Student: The target is a DUF4468 domain-containing protein from Acinetobacter gerneri.

Target sequence: MFKSILTMSSIFYALSAATLSFATPVIVKDDQISDLIKKVEYRSQQDEKQITKIENQMLDRASWNIKCKYKVFDDTKVCLMQKGDLSVLHLNNQFIVNIGEKVLKNSMVSVKIDNHKIFQDREGLFRNANTMIEQFKRGNFVFARYVTSSKNQEIERKISLAGFTEAFNDMESQFLSLNNENKMKNL

Starting nanobody: DVQLVESGGGLVQPGGSLRLSCAASGFTFIFYVMSWFRQAPGKEREFIGAIDLFEDPSYYAVSEKGRFTISRDNSKNTLYLQMNSLRPEDTAVYYCAAARFNSAGSKVEDYQYWGQGTLVTVSS

Predicted complex (target, then binder):
Amino acid sequence: MFKSILTMSSIFYALSAATLSFATPVIVKDDQISDLIKKVEYRSQQDEKQITKIENQMLDRASWNIKCKYKVFDDTKVCLMQKGDLSVLHLNNQFIVNIGEKVLKNSMVSVKIDNHKIFQDREGLFRNANTMIEQFKRGNFVFARYVTSSKNQEIERKISLAGFTEAFNDMESQFLSLNNENKMKNL
Amino acid sequence: DVQLVESGGGLVQPGGSLRLSCAASGFTFIFYVMSWFRQAPGKEREFIGAIDLFEDPSYYAVSEKGRFTISRDNSKNTLYLQMNSLRPEDTAVYYCAAARFNSAGSKVEDYQYWGQGTLVTVSS
Repeated sequence: MFKSILTMSSIFYALSAATLSFATPVIVKDDQISDLIKKVEYRSQQDEKQITKIENQMLDRASWNIKCKYKVFDDTKVCLMQKGDLSVLHLNNQFIVNIGEKVLKNSMVSVKIDNHKIFQDREGLFRNANTMIEQFKRGNFVFARYVTSSKNQEIERKISLAGFTEAFNDMESQFLSLNNENKMKNL
Repeated sequence: DVQLVESGGGLVQPGGSLRLSCAASGFTFIFYVMSWFRQAPGKEREFIGAIDLFEDPSYYAVSEKGRFTISRDNSKNTLYLQMNSLRPEDTAVYYCAAARFNSAGSKVEDYQYWGQGTLVTVSS
């Protein structure tokens, strides 16, 4: 009785809980043990699934490289994000999408996001690319077809958009934080 | 139409300096990686270096690291090559070249647009 009164906030549980933890060991039936094991296995599988999901999200984001700079003398904010043959440039008030590497001069570059309409441009430099970017955010794959200058060969590329939205939001956050300070980092 | 026009070449004594310029027009300059090449008489065109839209120069092992500096002025659509401590073996036609951003390389075929070149002669 006295100890119950004195264990008001934390102490009564230290002593009372310790005293109660001296209670007789609990004998668990085989079916109770089986149920407990199944619960532990389920939680372990859910934790493993969540860890894998987080790891995949980190890898997807990391597949996109971002570089930003403020050019004081030009009063120009520039950010570039890229993965393989796909690049997105944010230059002041405009988004530009570049598709292709070593594209043959004056050749046509064709780009398709999932099942959407084809975009085309001579040399694969798509200005005012807000519509393409919105499709990239919602899409899964970019398919590109172009002719390379090195071999005069038509090639096709399939680029995963996994991690695009996260990378784009990160790039835009960096872009908005740019000011008259020179943030030149070759990272 | 795209044009790249080199200037600033000429005759210079050994140990001297020259600054080459390349005026670009007909494309949006900042979207292009700009590079310098040179071609000595009887030799193949040799890569000197490149500079990206962030104005970060990249130099390959052209034998003269530290003597040559590449820069660009995006407000003037102009690429520069500062050459110091010039030697007779630097005598060549110097070419400006352009490739779209993220398409840089050290080979002639990596570049879509070329200037006509400017002659640099290093001789006493």

Tutor: All structures and binding outcomes here are computed rather than measured.

Student: With each chain numbered sequentially, the first step is Q112Y, in the nanobody's CDR3. What happens?

Tutor: Predicted binding is stronger, and this becomes the working design. Gln112 only grazes the target. Tyr112 lies against target Lys105 and Glu123, hydrogen-bonds to the backbone of target Val103, and uses its own backbone to bond with Lys105. The broad, rigid ring probably offers these long side chains a better surface than glutamine does.

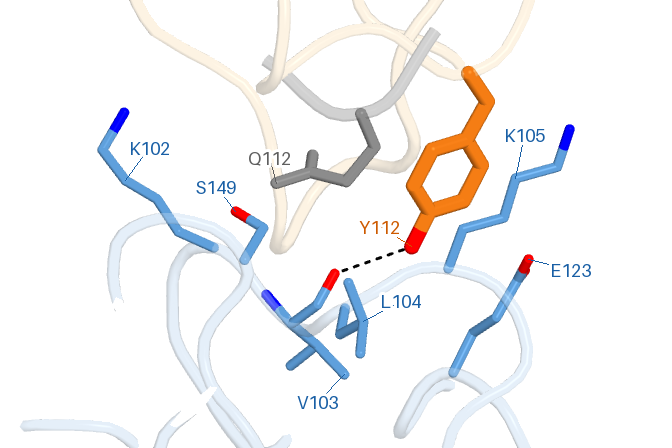
Q112Y, with the old side chain in gray, the new one in orange and target residues, including Val103, Lys105 and Glu123, in blue. The close-ups each come from a single predicted structure, whose polar contacts are dashed; the text counts only contacts that most of the models share.

Student: What about S103V+Y112D, both in CDR3?

Tutor: The modelled interface deteriorates, so neither change is kept. Ser103 rests against target Lys102, whereas Val103 just brushes target Glu101. Asp112 holds no lasting contact, giving up everything the tyrosine provides. Losing the ring is a plausible cause, but the pairing prevents assigning blame.

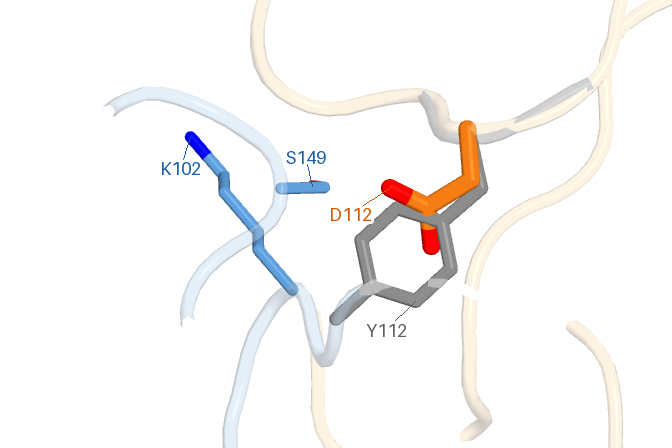
Y112D near target Lys102 and Ser149, with the old binder laid onto the new pose.

Student: How does F31L in CDR1 fare?

Tutor: It brings a predicted gain and joins the working design. Phe31 touches target Leu91, Ile96 and Arg127, while Leu31 keeps only Ile96. Elsewhere, binder Tyr112 picks up target Leu104. A smaller hydrophobic side chain may sit more comfortably here, though the contacts do not clearly explain the gain.

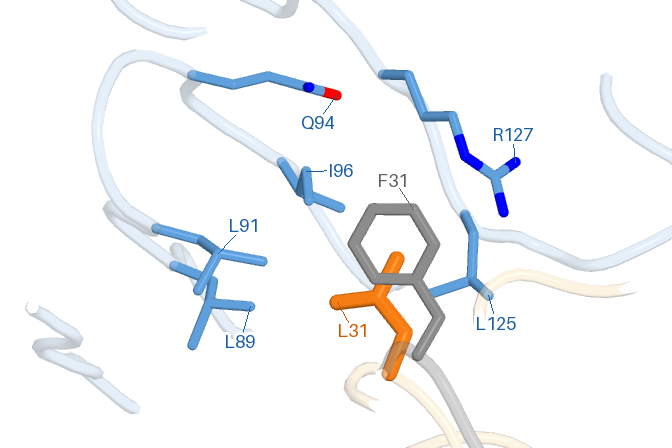
F31L beside target Leu91, Ile96 and Arg127.

Student: And its neighbor, with Y32H?

Tutor: That variant is a poorer predicted binder, so Tyr32 stays. The tyrosine only skims target Glu123, and histidine finds no steady partner. Binder Tyr112 also loses target Leu104, while binder Glu55 and Asp73 end up near target Asp74. Repulsion between those acids may contribute, but the contacts at position 32 explain little.

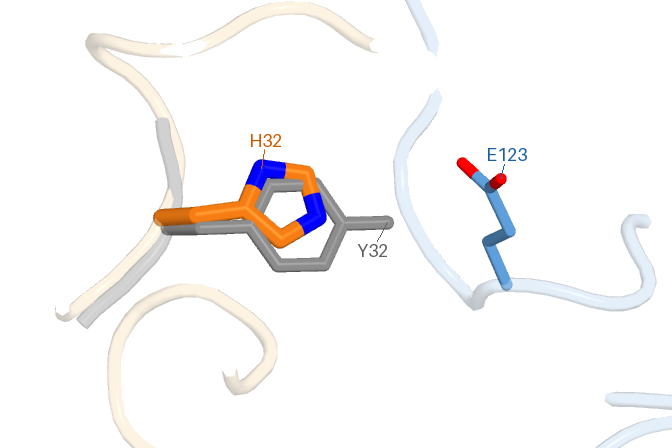
Y32H near target Glu123.

Student: What does Y112K do?

Tutor: It is predicted to weaken binding and is set aside. Lys112 still touches target Lys105 and forms a salt bridge with target Glu123. However, it lacks the tyrosine's hydrogen bonds and its packing against target Val103 and Leu104, and binder Tyr113 loses target Lys105. In this design, the new charge pair apparently cannot repay those losses.

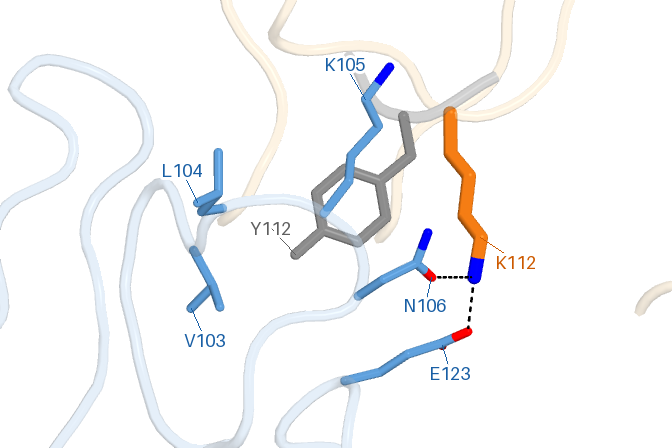
Y112K with target Val103, Leu104, Lys105 and Glu123.

Student: The next step is E55D+R100L, in CDR2 and CDR3. How does it compare?

Tutor: The modelled interface improves, and both changes carry forward. Asp55 keeps the salt bridge that Glu55 makes with target Lys71 and also packs against it, although it sits near the like-charged target Asp74. Arg100 hydrogen-bonds to target Asn98 and the backbones of Glu123 and Gly124, while Leu100 has only glancing contact with target Glu123 and Leu125.

Other binder residues gain partners: Asp52 pairs with target Lys67, framework Asn74 hydrogen-bonds to target Asp74, and Asn102 bonds to the backbone of target Gly100. Binder Leu53 and Tyr112 each lose some packing. The interface may be settling differently overall, and neither change can take the credit alone.

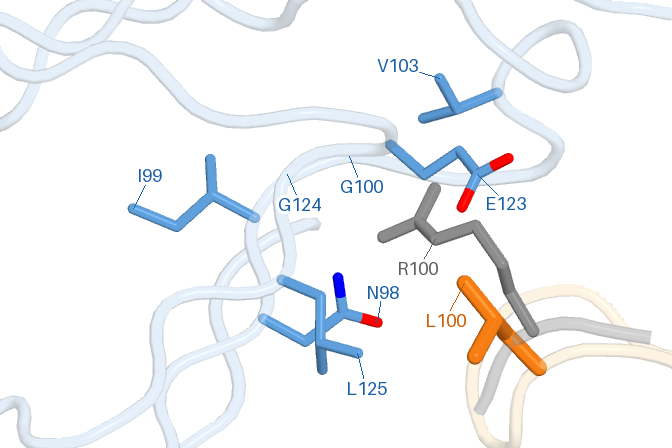
R100L among target Asn98, Glu123, Gly124 and Leu125.

Student: What comes of D110L in CDR3?

Tutor: Predicted binding is about the same, so the working design retains Asp110. Both side chains lie against target Lys102, but leucine cannot form the salt bridge, and binder Ser103 also loses its hydrogen bonds to that lysine. These polar contacts seem dispensable, perhaps because water competes well for them.

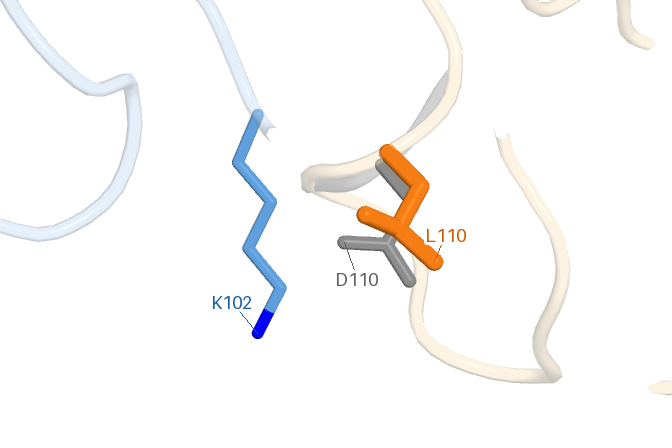
D110L next to target Lys102.

Student: And F54I in CDR2?

Tutor: This is a predicted loss, and Phe54 stays. The phenylalanine spreads across target strand residues Lys67, Cys68, Lys69, Val78 and Leu80, and its backbone hydrogen-bonds to Lys69. Isoleucine reaches only Lys67 and Val78 and loses that bond. Hydrophobicity alone appears insufficient: a flat ring can cover both the nonpolar residues and the lysines' carbon chains.

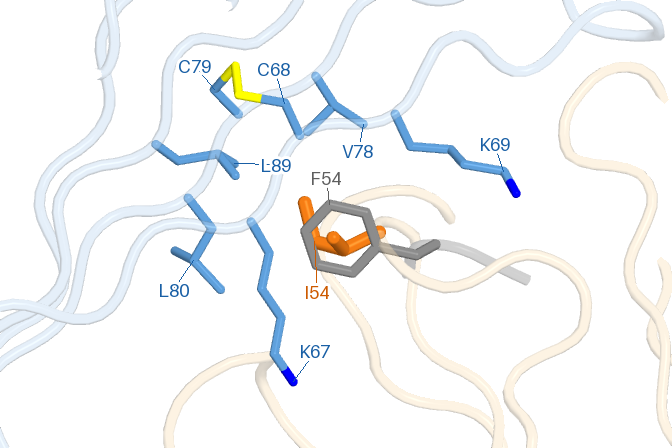
F54I against target Lys67, Cys68, Lys69, Val78 and Leu80.

Student: What happens next door, with L53D?

Tutor: Predicted binding is weaker, so the change is dropped. Leu53 contacts target Leu89 and bonds through its backbone to target Lys71. Asp53 instead forms a salt bridge with Lys71 and a backbone hydrogen bond to target Lys69. Meanwhile, binder Asp52 and Asp55 lose their salt bridges, and binder Phe54 its backbone bond. Another acid probably disturbs an already acidic loop while removing a hydrophobic contact.

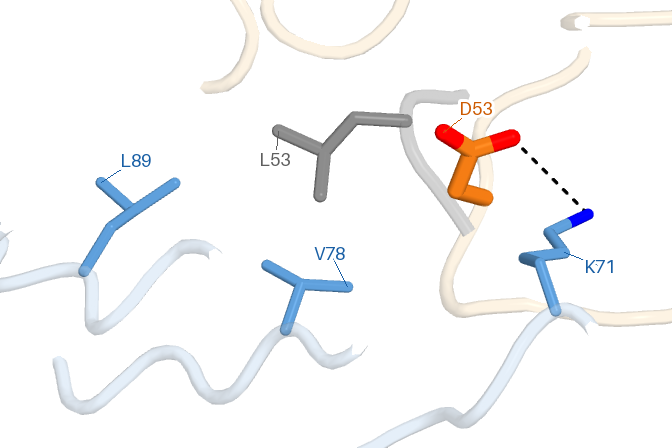
L53D with target Lys71, Val78 and Leu89.

Student: How about A104R in CDR3?

Tutor: The prediction is essentially unchanged, and Ala104 remains. Alanine hardly reaches target Lys102, and arginine merely grazes target Gln82. Binder Leu53 and Phe101 gain some packing, while binder Ser103 and Asp110 lose contacts with Lys102. Position 104 looks peripheral with either side chain.

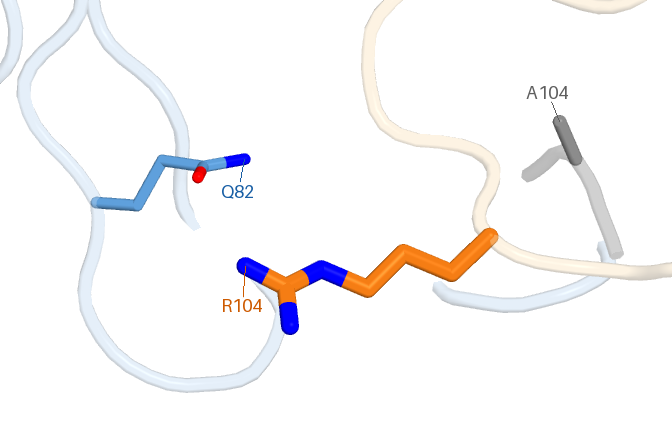
A104R near target Gln82.

Student: What is the effect of T28D in CDR1?

Tutor: Predicted binding holds level, so Thr28 stays. In the working design, threonine makes only faint contact with target Arg127, whereas aspartate forms a salt bridge with it. The attraction may be offset by the cost of stripping water from both charges.

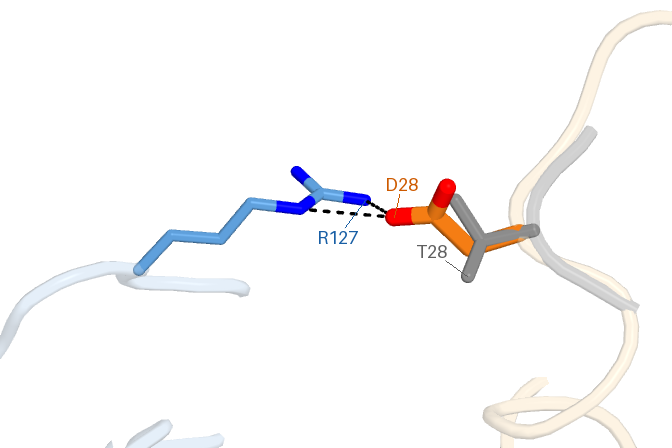
T28D beside target Arg127.

Student: And S103L+Y113F in CDR3?

Tutor: There is no clear predicted gain or loss, and neither is adopted. Leu103 replaces serine's hydrogen bonds to target Lys102 with packing. Phe113 rests on target Lys105 just as tyrosine does, suggesting that this contact needs no hydroxyl. Elsewhere, binder Leu53 gains target Val78, binder Asp52 loses its salt bridge, and binder Glu109 lets go of target Ser149 and Ser150. Opposing effects could be cancelling.

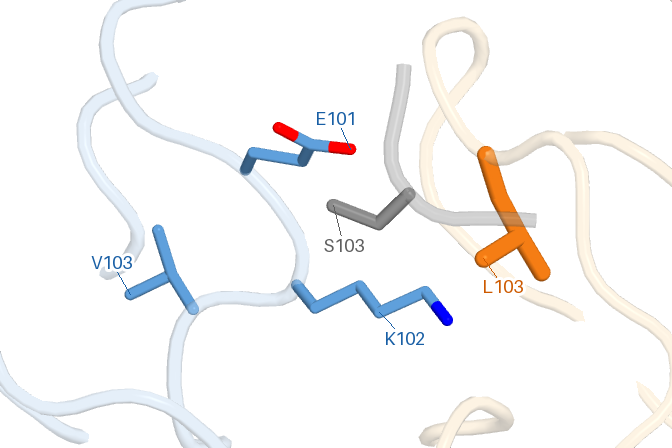
S103L with target Glu101, Lys102 and Val103.

Student: How does I30W+L100T, in CDR1 and CDR3, turn out?

Tutor: The pair makes a poorer predicted binder and is not kept. Trp30 contacts target Leu91 as Ile30 does, so its bulk adds no partner. Thr100, like leucine, scarcely engages the target, brushing Asn98 and Leu125. Binder Asn102 and Ser103 gain hydrogen bonds to the target backbone, while binder Glu109 loses its packing on target Ser150. These contacts do not explain the loss or single out either change.

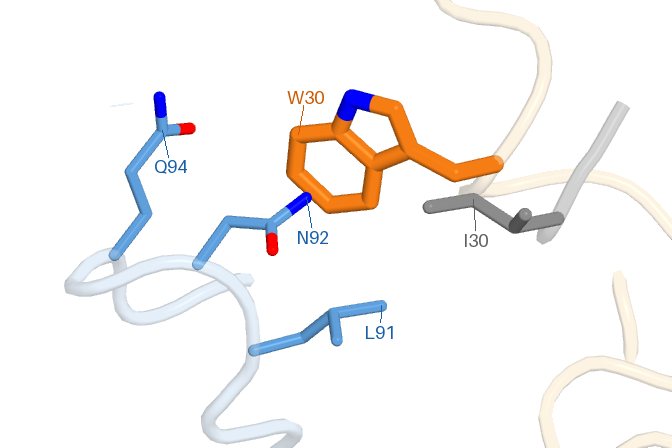
I30W near target Leu91, Asn92 and Gln94.

Student: What about D55G in CDR2?

Tutor: Predicted binding is much the same, and Asp55 stays. Glycine gives up the salt bridge and packing with target Lys71, and binder Leu53 loses its backbone bond to that lysine. It also removes a negative charge near target Asp74, so lost attraction and relieved repulsion may balance.

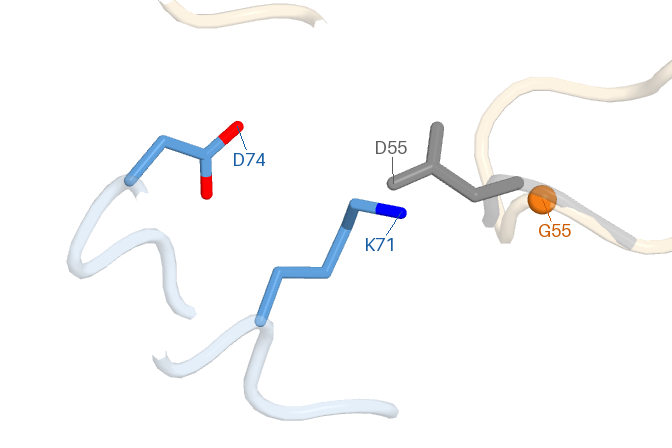
D55G with target Lys71 and Asp74.

Student: What does Y112K do in the current working design?

Tutor: This time the prediction is about even, and Tyr112 is retained. Lysine again trades the tyrosine's hydrogen bonds for a salt bridge with target Glu123, and binder Tyr113 again loses target Lys105. Here, though, the tyrosine has no contact with target Leu104 to forfeit. Among other shifts, binder Thr28, Tyr32 and Leu100 gain contacts with target Arg127, Glu123 and Leu125, respectively, which may compensate. The cost of a change can depend on the surrounding design.

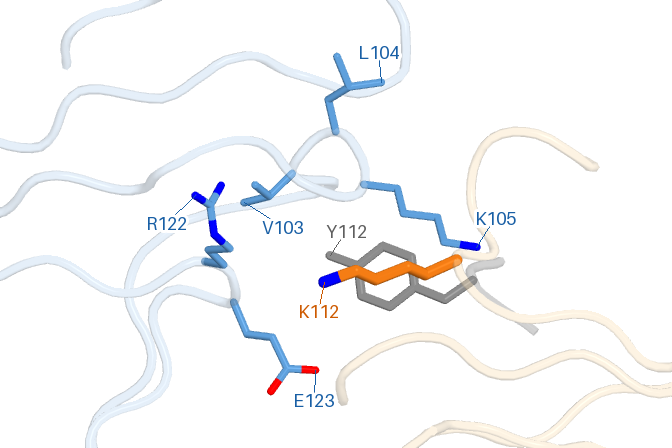
Y112K among target Val103, Lys105, Arg122 and Glu123.

Student: Which variant ranks best overall?

Tutor: The one carrying F31L+E55D+R100L+Q112Y. It is a far better predicted binder than the start, with moderate confidence in its modelled interface.

Its sequence: DVQLVESGGGLVQPGGSLRLSCAASGFTFILYVMSWFRQAPGKEREFIGAIDLFDDPSYYAVSEKGRFTISRDNSKNTLYLQMNSLRPEDTAVYYCAAALFNSAGSKVEDYYYWGQGTLVTVSS

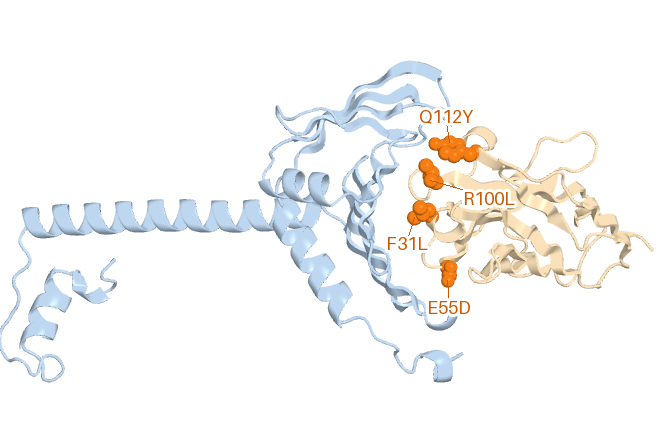
The whole final complex, with the target in pale blue, the binder in pale orange and side chains that differ from the start as orange spheres.

Student: So what does this target want from a binder?

Tutor: The predictions favor an aromatic ring at binder position 54, covering the target's strands around Lys69, Val78 and Leu80, with a hydrophobic Leu53 beside it. They also favor tyrosine at 112, against target Val103, Lys105 and Glu123, although lysine matches it in one setting. Leucine is preferred to phenylalanine at 31, and Asp55 with Leu100 is favored as a pair. Binder Phe101 covers target Leu80 and Leu89, and binder Asp52 and Asp56 pair with target lysines, but no step tests those positions.

The predictions argue against isoleucine at 54, aspartate at 53, histidine at 32, and the pairs S103V+Y112D and I30W+L100T. They give little reason to chase salt bridges, since adding one at 28 or removing one at 55 or 110 leaves predicted binding about level.